Nanobody design against glutaconyl-CoA decarboxylase subunit gamma

The target is glutaconyl-CoA decarboxylase subunit gamma from Clostridia.

Target sequence: MSVAVNAPMAGKLVSIDVKVGDKVKKNDPLATLEAMKMFIKVFSPADGTVAAISAEADTNVDPTKVIMTLE

Starting nanobody, numbered sequentially rather than by an antibody scheme: QVQLQESGGGLVQPGGSLRLSCAASGFPFRKYDMSWVRQAPEKGLEWVSTIDNKGDRIYYKDSVKGRFTVSRDNAKNTLYLQMNSLKPEDAAQYYCARVLFYDYDDEIVGIDLRGQGTQVTVSS

Co-folded model of the target and the binder:
Amino acid sequence: MSVAVNAPMAGKLVSIDVKVGDKVKKNDPLATLEAMKMFIKVFSPADGTVAAISAEADTNVDPTKVIMTLE
Amino acid sequence: QVQLQESGGGLVQPGGSLRLSCAASGFPFRKYDMSWVRQAPEKGLEWVSTIDNKGDRIYYKDSVKGRFTVSRDNAKNTLYLQMNSLKPEDAAQYYCARVLFYDYDDEIVGIDLRGQGTQVTVSS
């Protein structure tokens, strides 16, 4: 059972702060987004393990982009 | 219990130095960006410095650049502020703060947790 983590808004994904295999809890910071001259954390929506990372640092993203999946 | 606890404040003469510490507990400190903010009498809360979760991005208010150094030890869940060449205008209650977002151009920081603060007094 996998959970998608999407970008919360349009912006530049400046870092991915976890690796495949990392265990995370709901509300843990997972990635950093630069938008509107701000650095904003992308938080985990659930407990889980990072199953895949499907976005790259230094790329533009928006809410339709899946950054990673949790299982 | 999620907590931040500042220490290391005190009374110094102009030109002196202090090192502030902030012990974090109850949350995954290494994953959060952190800031120092301060409040002087009759002033609002003023941003001082931000350091990202890895210690790679570090920003300072212009008036403290070259005098203050923020650092963190993620193994000890501790945030530090080394303050050198202290001036009377640096006197304030200093707070360690957990950051949700920050603007590196406009000195805006969104915080969701701060400690009780530690007092820095600079007198001749």

However plausible they look, the structures and binding effects described here are computed, not measured.

Relative to the starting nanobody, Y32W+K54R is predicted to bind better. The start has no reliable placement on the target, whereas the variant settles with W32, in CDR1, against target P29 and F43. R54, in CDR2, finds no consistent partner. A broad indole ring suits a patch of proline and phenylalanine, so W32 is a plausible contributor, but neither mutation is tested alone. Both are carried forward, and the variant becomes the parent sequence for the next step.

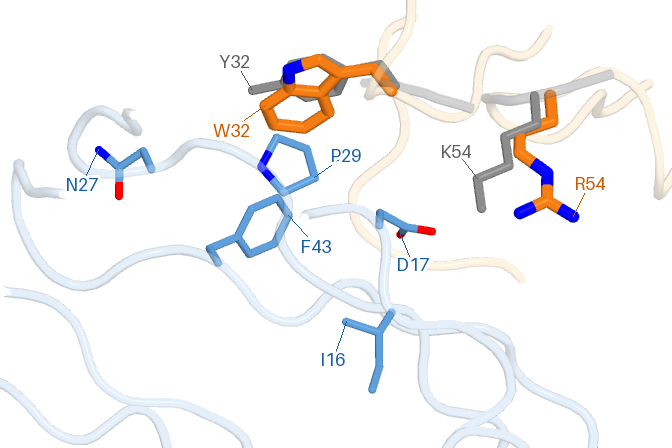
Y32W+K54R near target I16, D17, N27, P29 and F43, with old side chains in gray, new ones in orange and target residues in blue. Here and below, any dashes link polar atoms that lie close in one sampled model; the description keeps to bonds found in a majority of the models.

D103P is expected to make the binder neither tighter nor looser than the parent sequence. In CDR3, D103 rests against target M38, while proline only grazes target K37 and M38. Binder D105 also loses its packing and salt bridge with target K37. Proline may repay these losses by stiffening the loop, though the contacts cannot establish that. The parent sequence keeps D103.

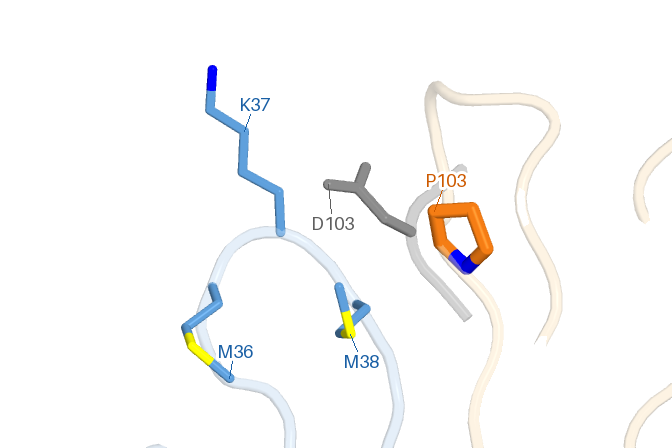
D103P beside target M36, K37 and M38.

For Y102F, the predicted result is a large gain in binding over the parent sequence. This CDR3 position forms a backbone-to-backbone hydrogen bond with F39, on a strand of the target, and the bond survives removal of the tyrosine hydroxyl. The ring's packing on F39 is lost, as is that of binder F101 on target I40, while binder K31 gains contact with target V18. These exchanges do not readily explain so large a gain. One possibility is that the hydroxyl is costly to accommodate without a good hydrogen-bond partner. Y102F joins the parent sequence.

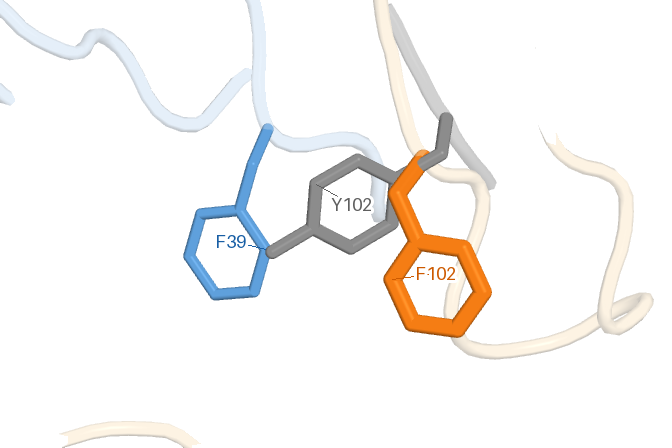
Y102F next to target F39.

For this binder, P28S is predicted to be roughly binding-neutral. Proline and serine at this CDR1 position both make only glancing contact with target D28. Exchanging a rigid ring for a small polar group presumably matters little where so little surface is shared. The mutation is not retained.

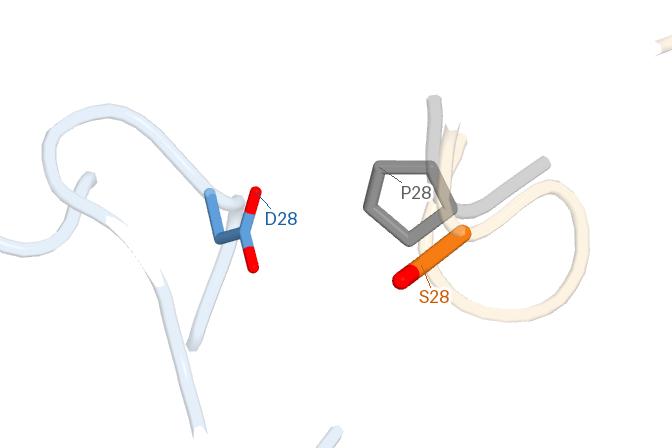
Binder mutation P28S next to target D28.

Compared with the parent sequence, Y104V is predicted to bind far worse. Y104, in CDR3, hydrogen-bonds to target E34, lies against target E34, K37 and F39, and pairs its backbone with that of K37. Valine preserves the backbone bond and the F39 contact but loses the rest. It is short and has no hydroxyl to offer a carboxylate, which suggests that the tyrosine side chain contributes much beyond the backbone pairing. Y104 stays.

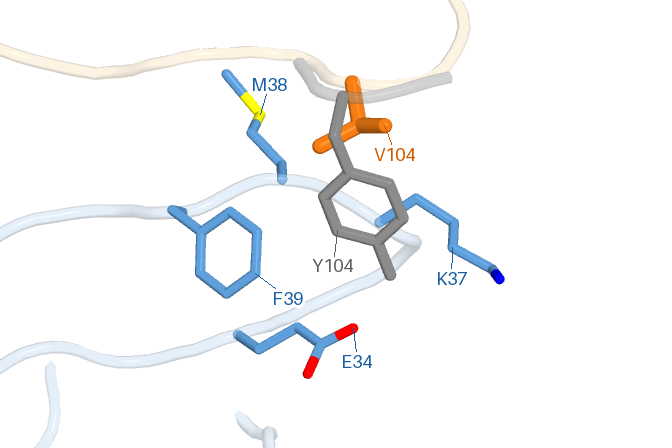
Y104V among target E34, K37, M38 and F39.

As modelled, F102W makes the nanobody a looser binder than the parent sequence. Tryptophan keeps the backbone hydrogen bond to target F39 and adds packing against that residue. Tyrosine makes the same extra contact and also fares worse than phenylalanine, so more contact with F39 is no guarantee of improvement. The bulkier ring may simply fit less comfortably, and F102 is kept.

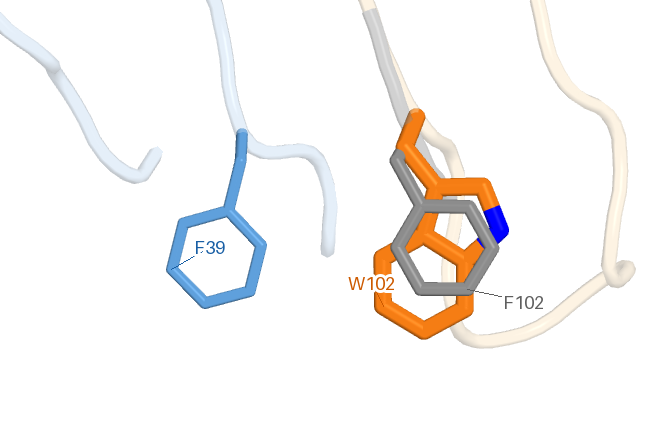
F102W alongside target F39.

With Y104R, the expected result is a large loss of binding relative to the parent sequence. Arginine only brushes target K37 and F39, giving up the tyrosine's close packing, its hydrogen bond to target E34 and even the backbone bond to K37. A positive charge might seem a good match for E34, but no salt bridge appears. The nearby target lysine may repel it, and a flexible chain probably cannot stand in for the ring. The mutation is dropped.

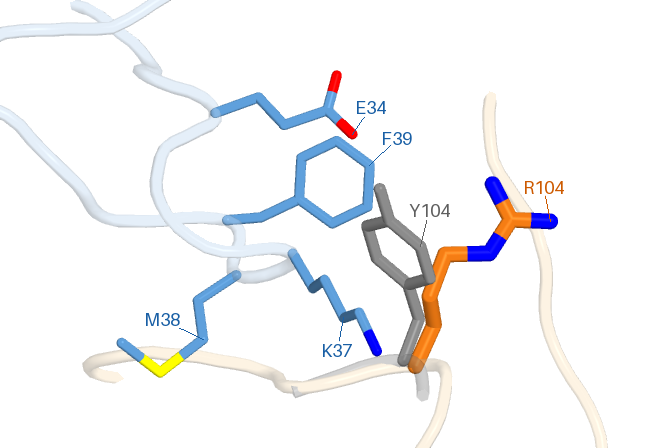
Y104R with target E34, K37, M38 and F39.

D33T+F102D is predicted to hinder binding severely. In the parent sequence, D33 in CDR1 lies against target K41 and forms a salt bridge with it, while F102 bonds to the backbone of target F39. The variant cannot be placed on the target with any certainty. It removes a complementary charge at one site and replaces a hydrophobic ring with a charge at the other. Either could be damaging, and this step cannot separate them. Neither is carried forward.

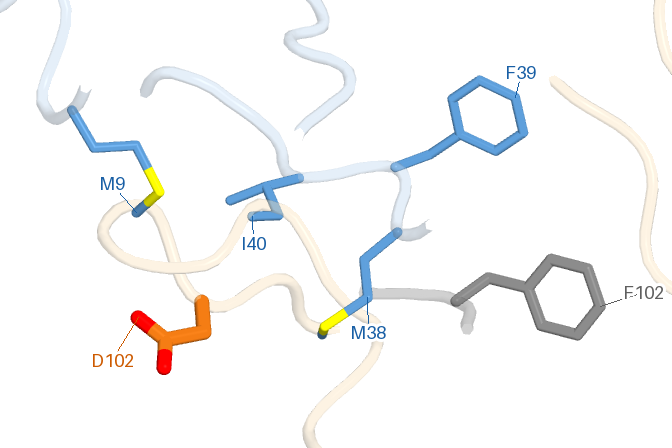
F102D, with the variant laid onto the parent sequence's pose, near target M9, M38, F39 and I40.

Relative to the parent sequence, D33E is predicted to bind worse. Glutamate retains the negative charge, yet the salt bridge and close packing with target K41 give way to faint contact with target F39 and K41. The likely reason is geometry: an extra methylene moves the carboxylate away from where it pairs well with the lysine. D33 remains.

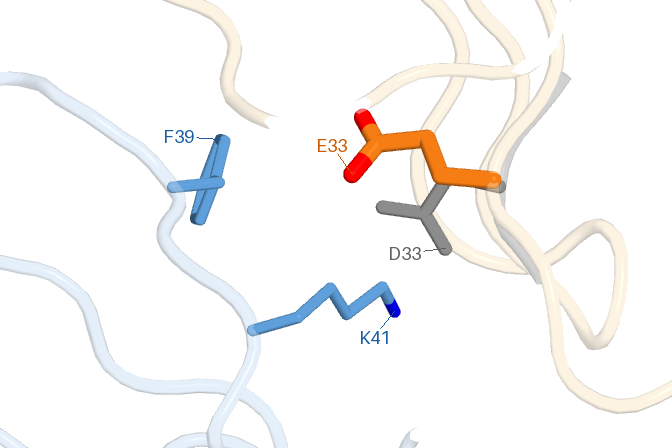
D33E near target F39 and K41.

F102V is expected to make for a much looser binder than the parent sequence. Phenylalanine's clear contact is a backbone hydrogen bond with target F39, which valine could in principle also make, yet the variant has no dependable binding pose. The side chain therefore seems to matter in a way its contacts do not show, perhaps by holding CDR3 in a shape that can pair with the target strand. The parent sequence is unchanged.

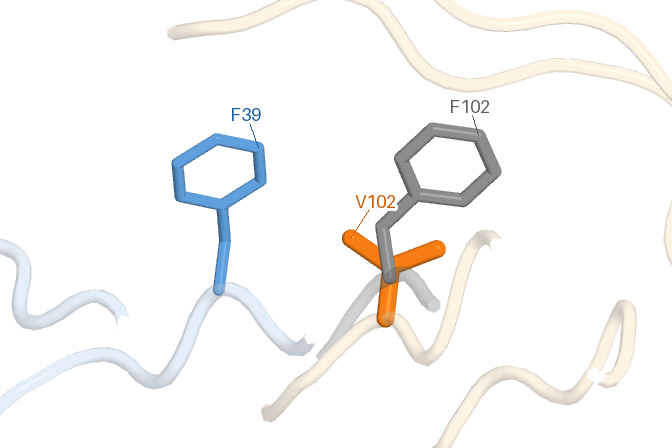
F102V beside target F39.

For the F101W variant, the computed result is a gain in binding over the parent sequence. In CDR3, F101 touches target M38, whereas the larger tryptophan spans both M38 and I40. Neighboring binder L100 also gains a backbone-to-backbone hydrogen bond with target K41. Methionine and isoleucine present a nonpolar surface that the indole plausibly covers more fully. F101W is carried forward.

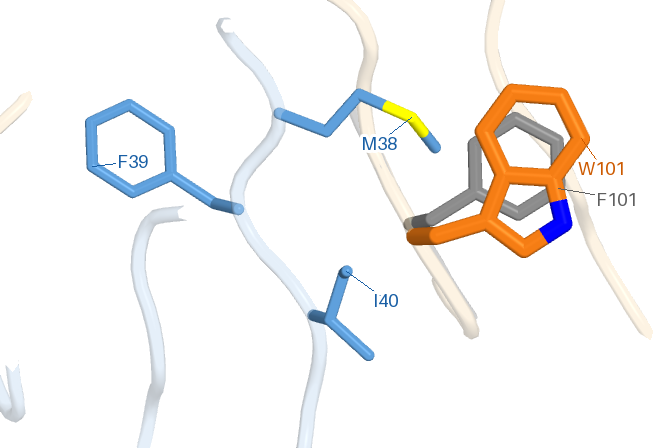
F101W with target M38, F39 and I40.

In this new parent sequence, D103Y is expected to hinder binding strongly. Tyrosine sits against target M38 just as aspartate does, and the differences appear elsewhere. Binder L100 loses its backbone bond to target K41 and its packing on target F43, and binder W101 parts from target I40. A new salt bridge between binder K31 and target D28 apparently does not compensate. Since compact proline is tolerated here, the bulk of tyrosine may be displacing the loop. D103 is kept.

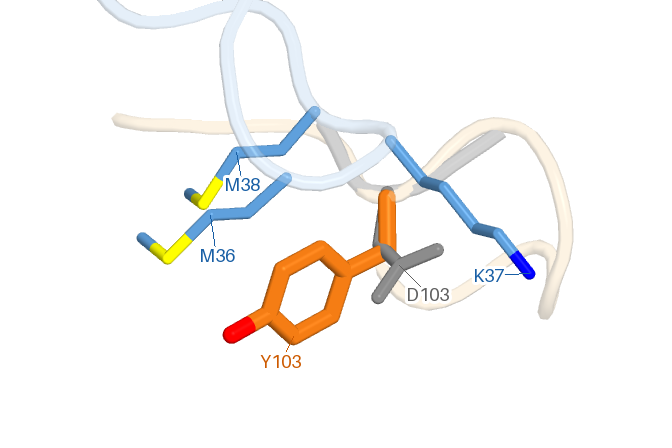
D103Y near target M36, K37 and M38.

Against the parent sequence, D105I is predicted to bind far worse. Both residues at this CDR3 position contact target K37, but with isoleucine, binder L100 loses its backbone bond to target K41, while binder K31 gains a salt bridge to target D28. An acid beside a lysine should be electrostatically favorable even when, as in this parent sequence, no direct salt bridge is modelled. A branched hydrocarbon forfeits that attraction and may also alter the loop's shape. D105 stays.

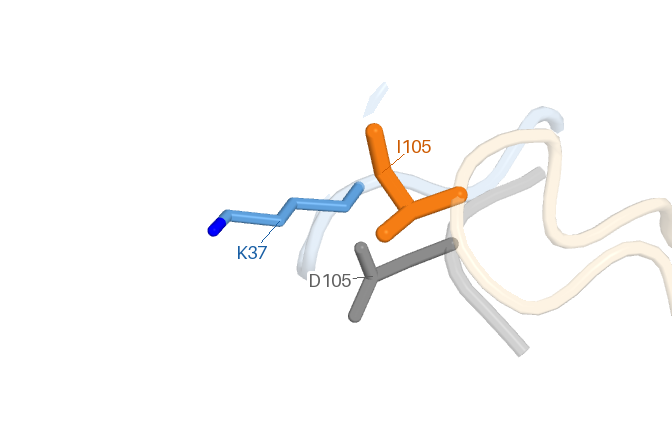
D105I next to target K37.

D33L is expected to leave the nanobody a much looser binder than the parent sequence. Leucine lies against target F39 and K41 but cannot replace the aspartate's salt bridge to K41, and binder W101 loses contact with target I40. Together with D33E, this suggests that position 33 needs both a negative charge and a short reach, and that added nonpolar contact is a poor substitute. The mutation is discarded.

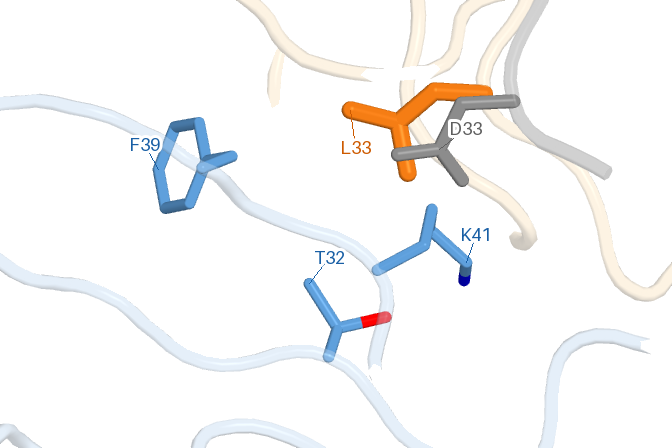
D33L beside target F39 and K41.

For F102Y, which restores the starting residue, the predicted result is a large loss of binding relative to the parent sequence. Tyrosine keeps the backbone bond to target F39 and again leans on that residue. However, binder Y104 loses its hydrogen bond and packing with target E34, and binder K31 trades a backbone hydrogen bond to target K41 for a salt bridge to target D28. The hydroxyl may shift how the loops sit on the target. The preference for phenylalanine thus holds with W101 next door, and F102 is retained.

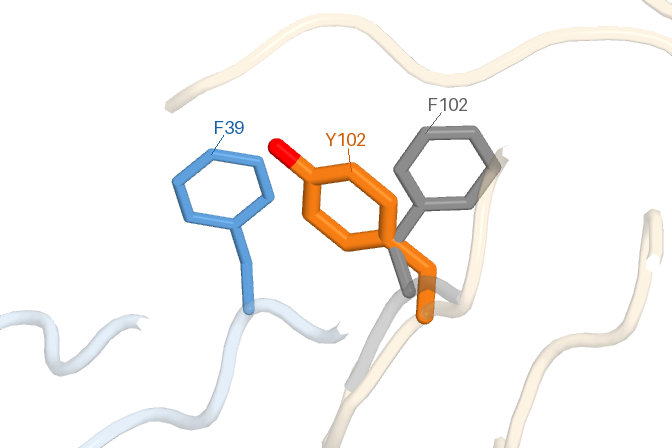
F102Y alongside target F39.

For this binder, K31L is predicted to help binding. In CDR1, K31 contacts target V18 and P29 and makes a backbone hydrogen bond to target K41. Leucine keeps the V18 and P29 contacts and extends to target D17, although K41 loses its hydrogen bonds with both this position and binder L100. Valine and proline are nonpolar, so leucine probably suits them better than a chain ending in a charge does. K31L enters the parent sequence.

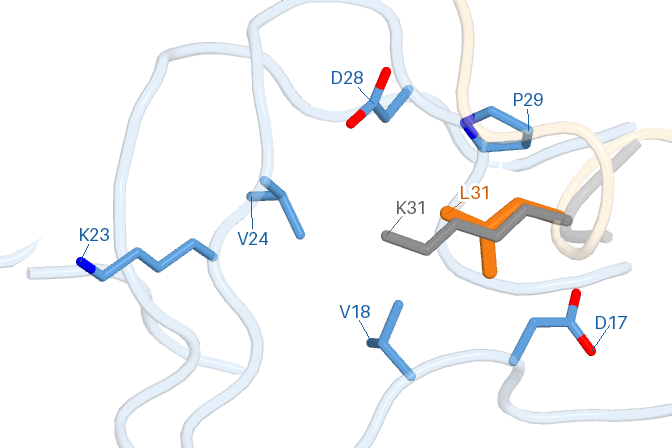
K31L among target D17, V18, K23, V24, D28 and P29.

Relative to that parent sequence, R57K+F102R is predicted to bind far worse. R57, in CDR2, rests on target F39, whereas lysine makes no lasting contact. R102 keeps the backbone bond to F39 and adds packing against it. Elsewhere, packing is lost between binder D33 and target K41, binder Y59 and target F39, and binder D103 and target M38. The result agrees with the other replacements of F102, but losing the flat guanidinium of R57 beside an aromatic ring could also matter, so neither mutation can be singled out. Both are rejected.

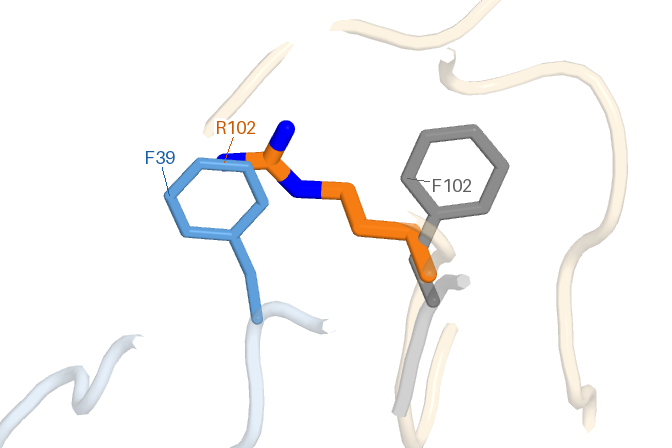
F102R next to target F39.

The best design overall is K31L+Y32W+K54R+F101W+Y102F, which is predicted to bind far better than the start and has a confidently modelled interface.

Final sequence: QVQLQESGGGLVQPGGSLRLSCAASGFPFRLWDMSWVRQAPEKGLEWVSTIDNRGDRIYYKDSVKGRFTVSRDNAKNTLYLQMNSLKPEDAAQYYCARVLWFDYDDEIVGIDLRGQGTQVTVSS

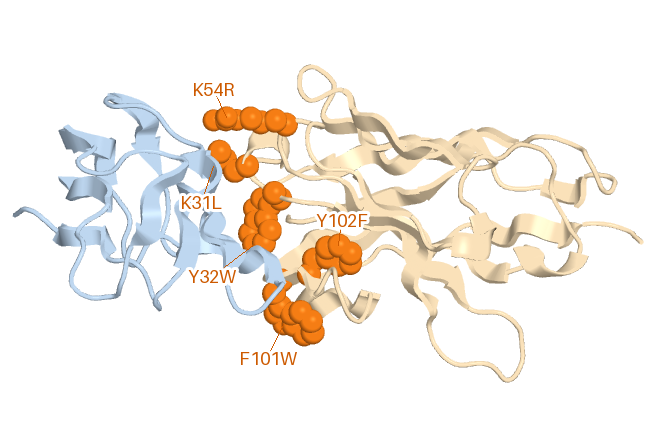
The whole final complex, with the target in pale blue, the binder in pale orange and side chains that differ from the start as orange spheres.

The predictions favor a binder whose CDR3 runs along target K37 to F43, with backbone hydrogen bonds from binder 102 to target F39 and from binder 104 to target K37. Tryptophan at binder 101 covers the nonpolar target pair M38 and I40. Position 102 favors phenylalanine, with tyrosine, tryptophan and valine each faring worse alone and charged residues faring badly in double mutations. Position 104 favors tyrosine over valine or arginine, probably because it combines a ring for packing with a hydroxyl for target E34.

Around that stretch, the predictions favor aspartates facing the target's lysines, binder D33 at target K41 and binder D105 at target K37. CDR1 also does well with hydrophobic side chains: L31 against target V18 and P29, and W32 against target P29 and F43, although the evidence for W32 is shared with K54R. In the final model, binder R30 forms a salt bridge with target D22, binder N53 and R54 hydrogen-bond to target D17 and the target I16 backbone respectively, binder R57 and Y59 contact target F39, and binder L100 contacts target F43. None of these supporting positions is tested in isolation.

Binder position 28 tolerates serine and 103 tolerates proline, with no predicted gain from either. The changes to avoid are a bulky ring at 103, a longer acid at 33, a hydrophobic residue at 33 or 105, and the tested replacements of F102 and Y104. An added contact is not enough reason to keep a mutation, since extra packing on target F39 and a salt bridge to target D28 both recur in variants predicted to bind worse.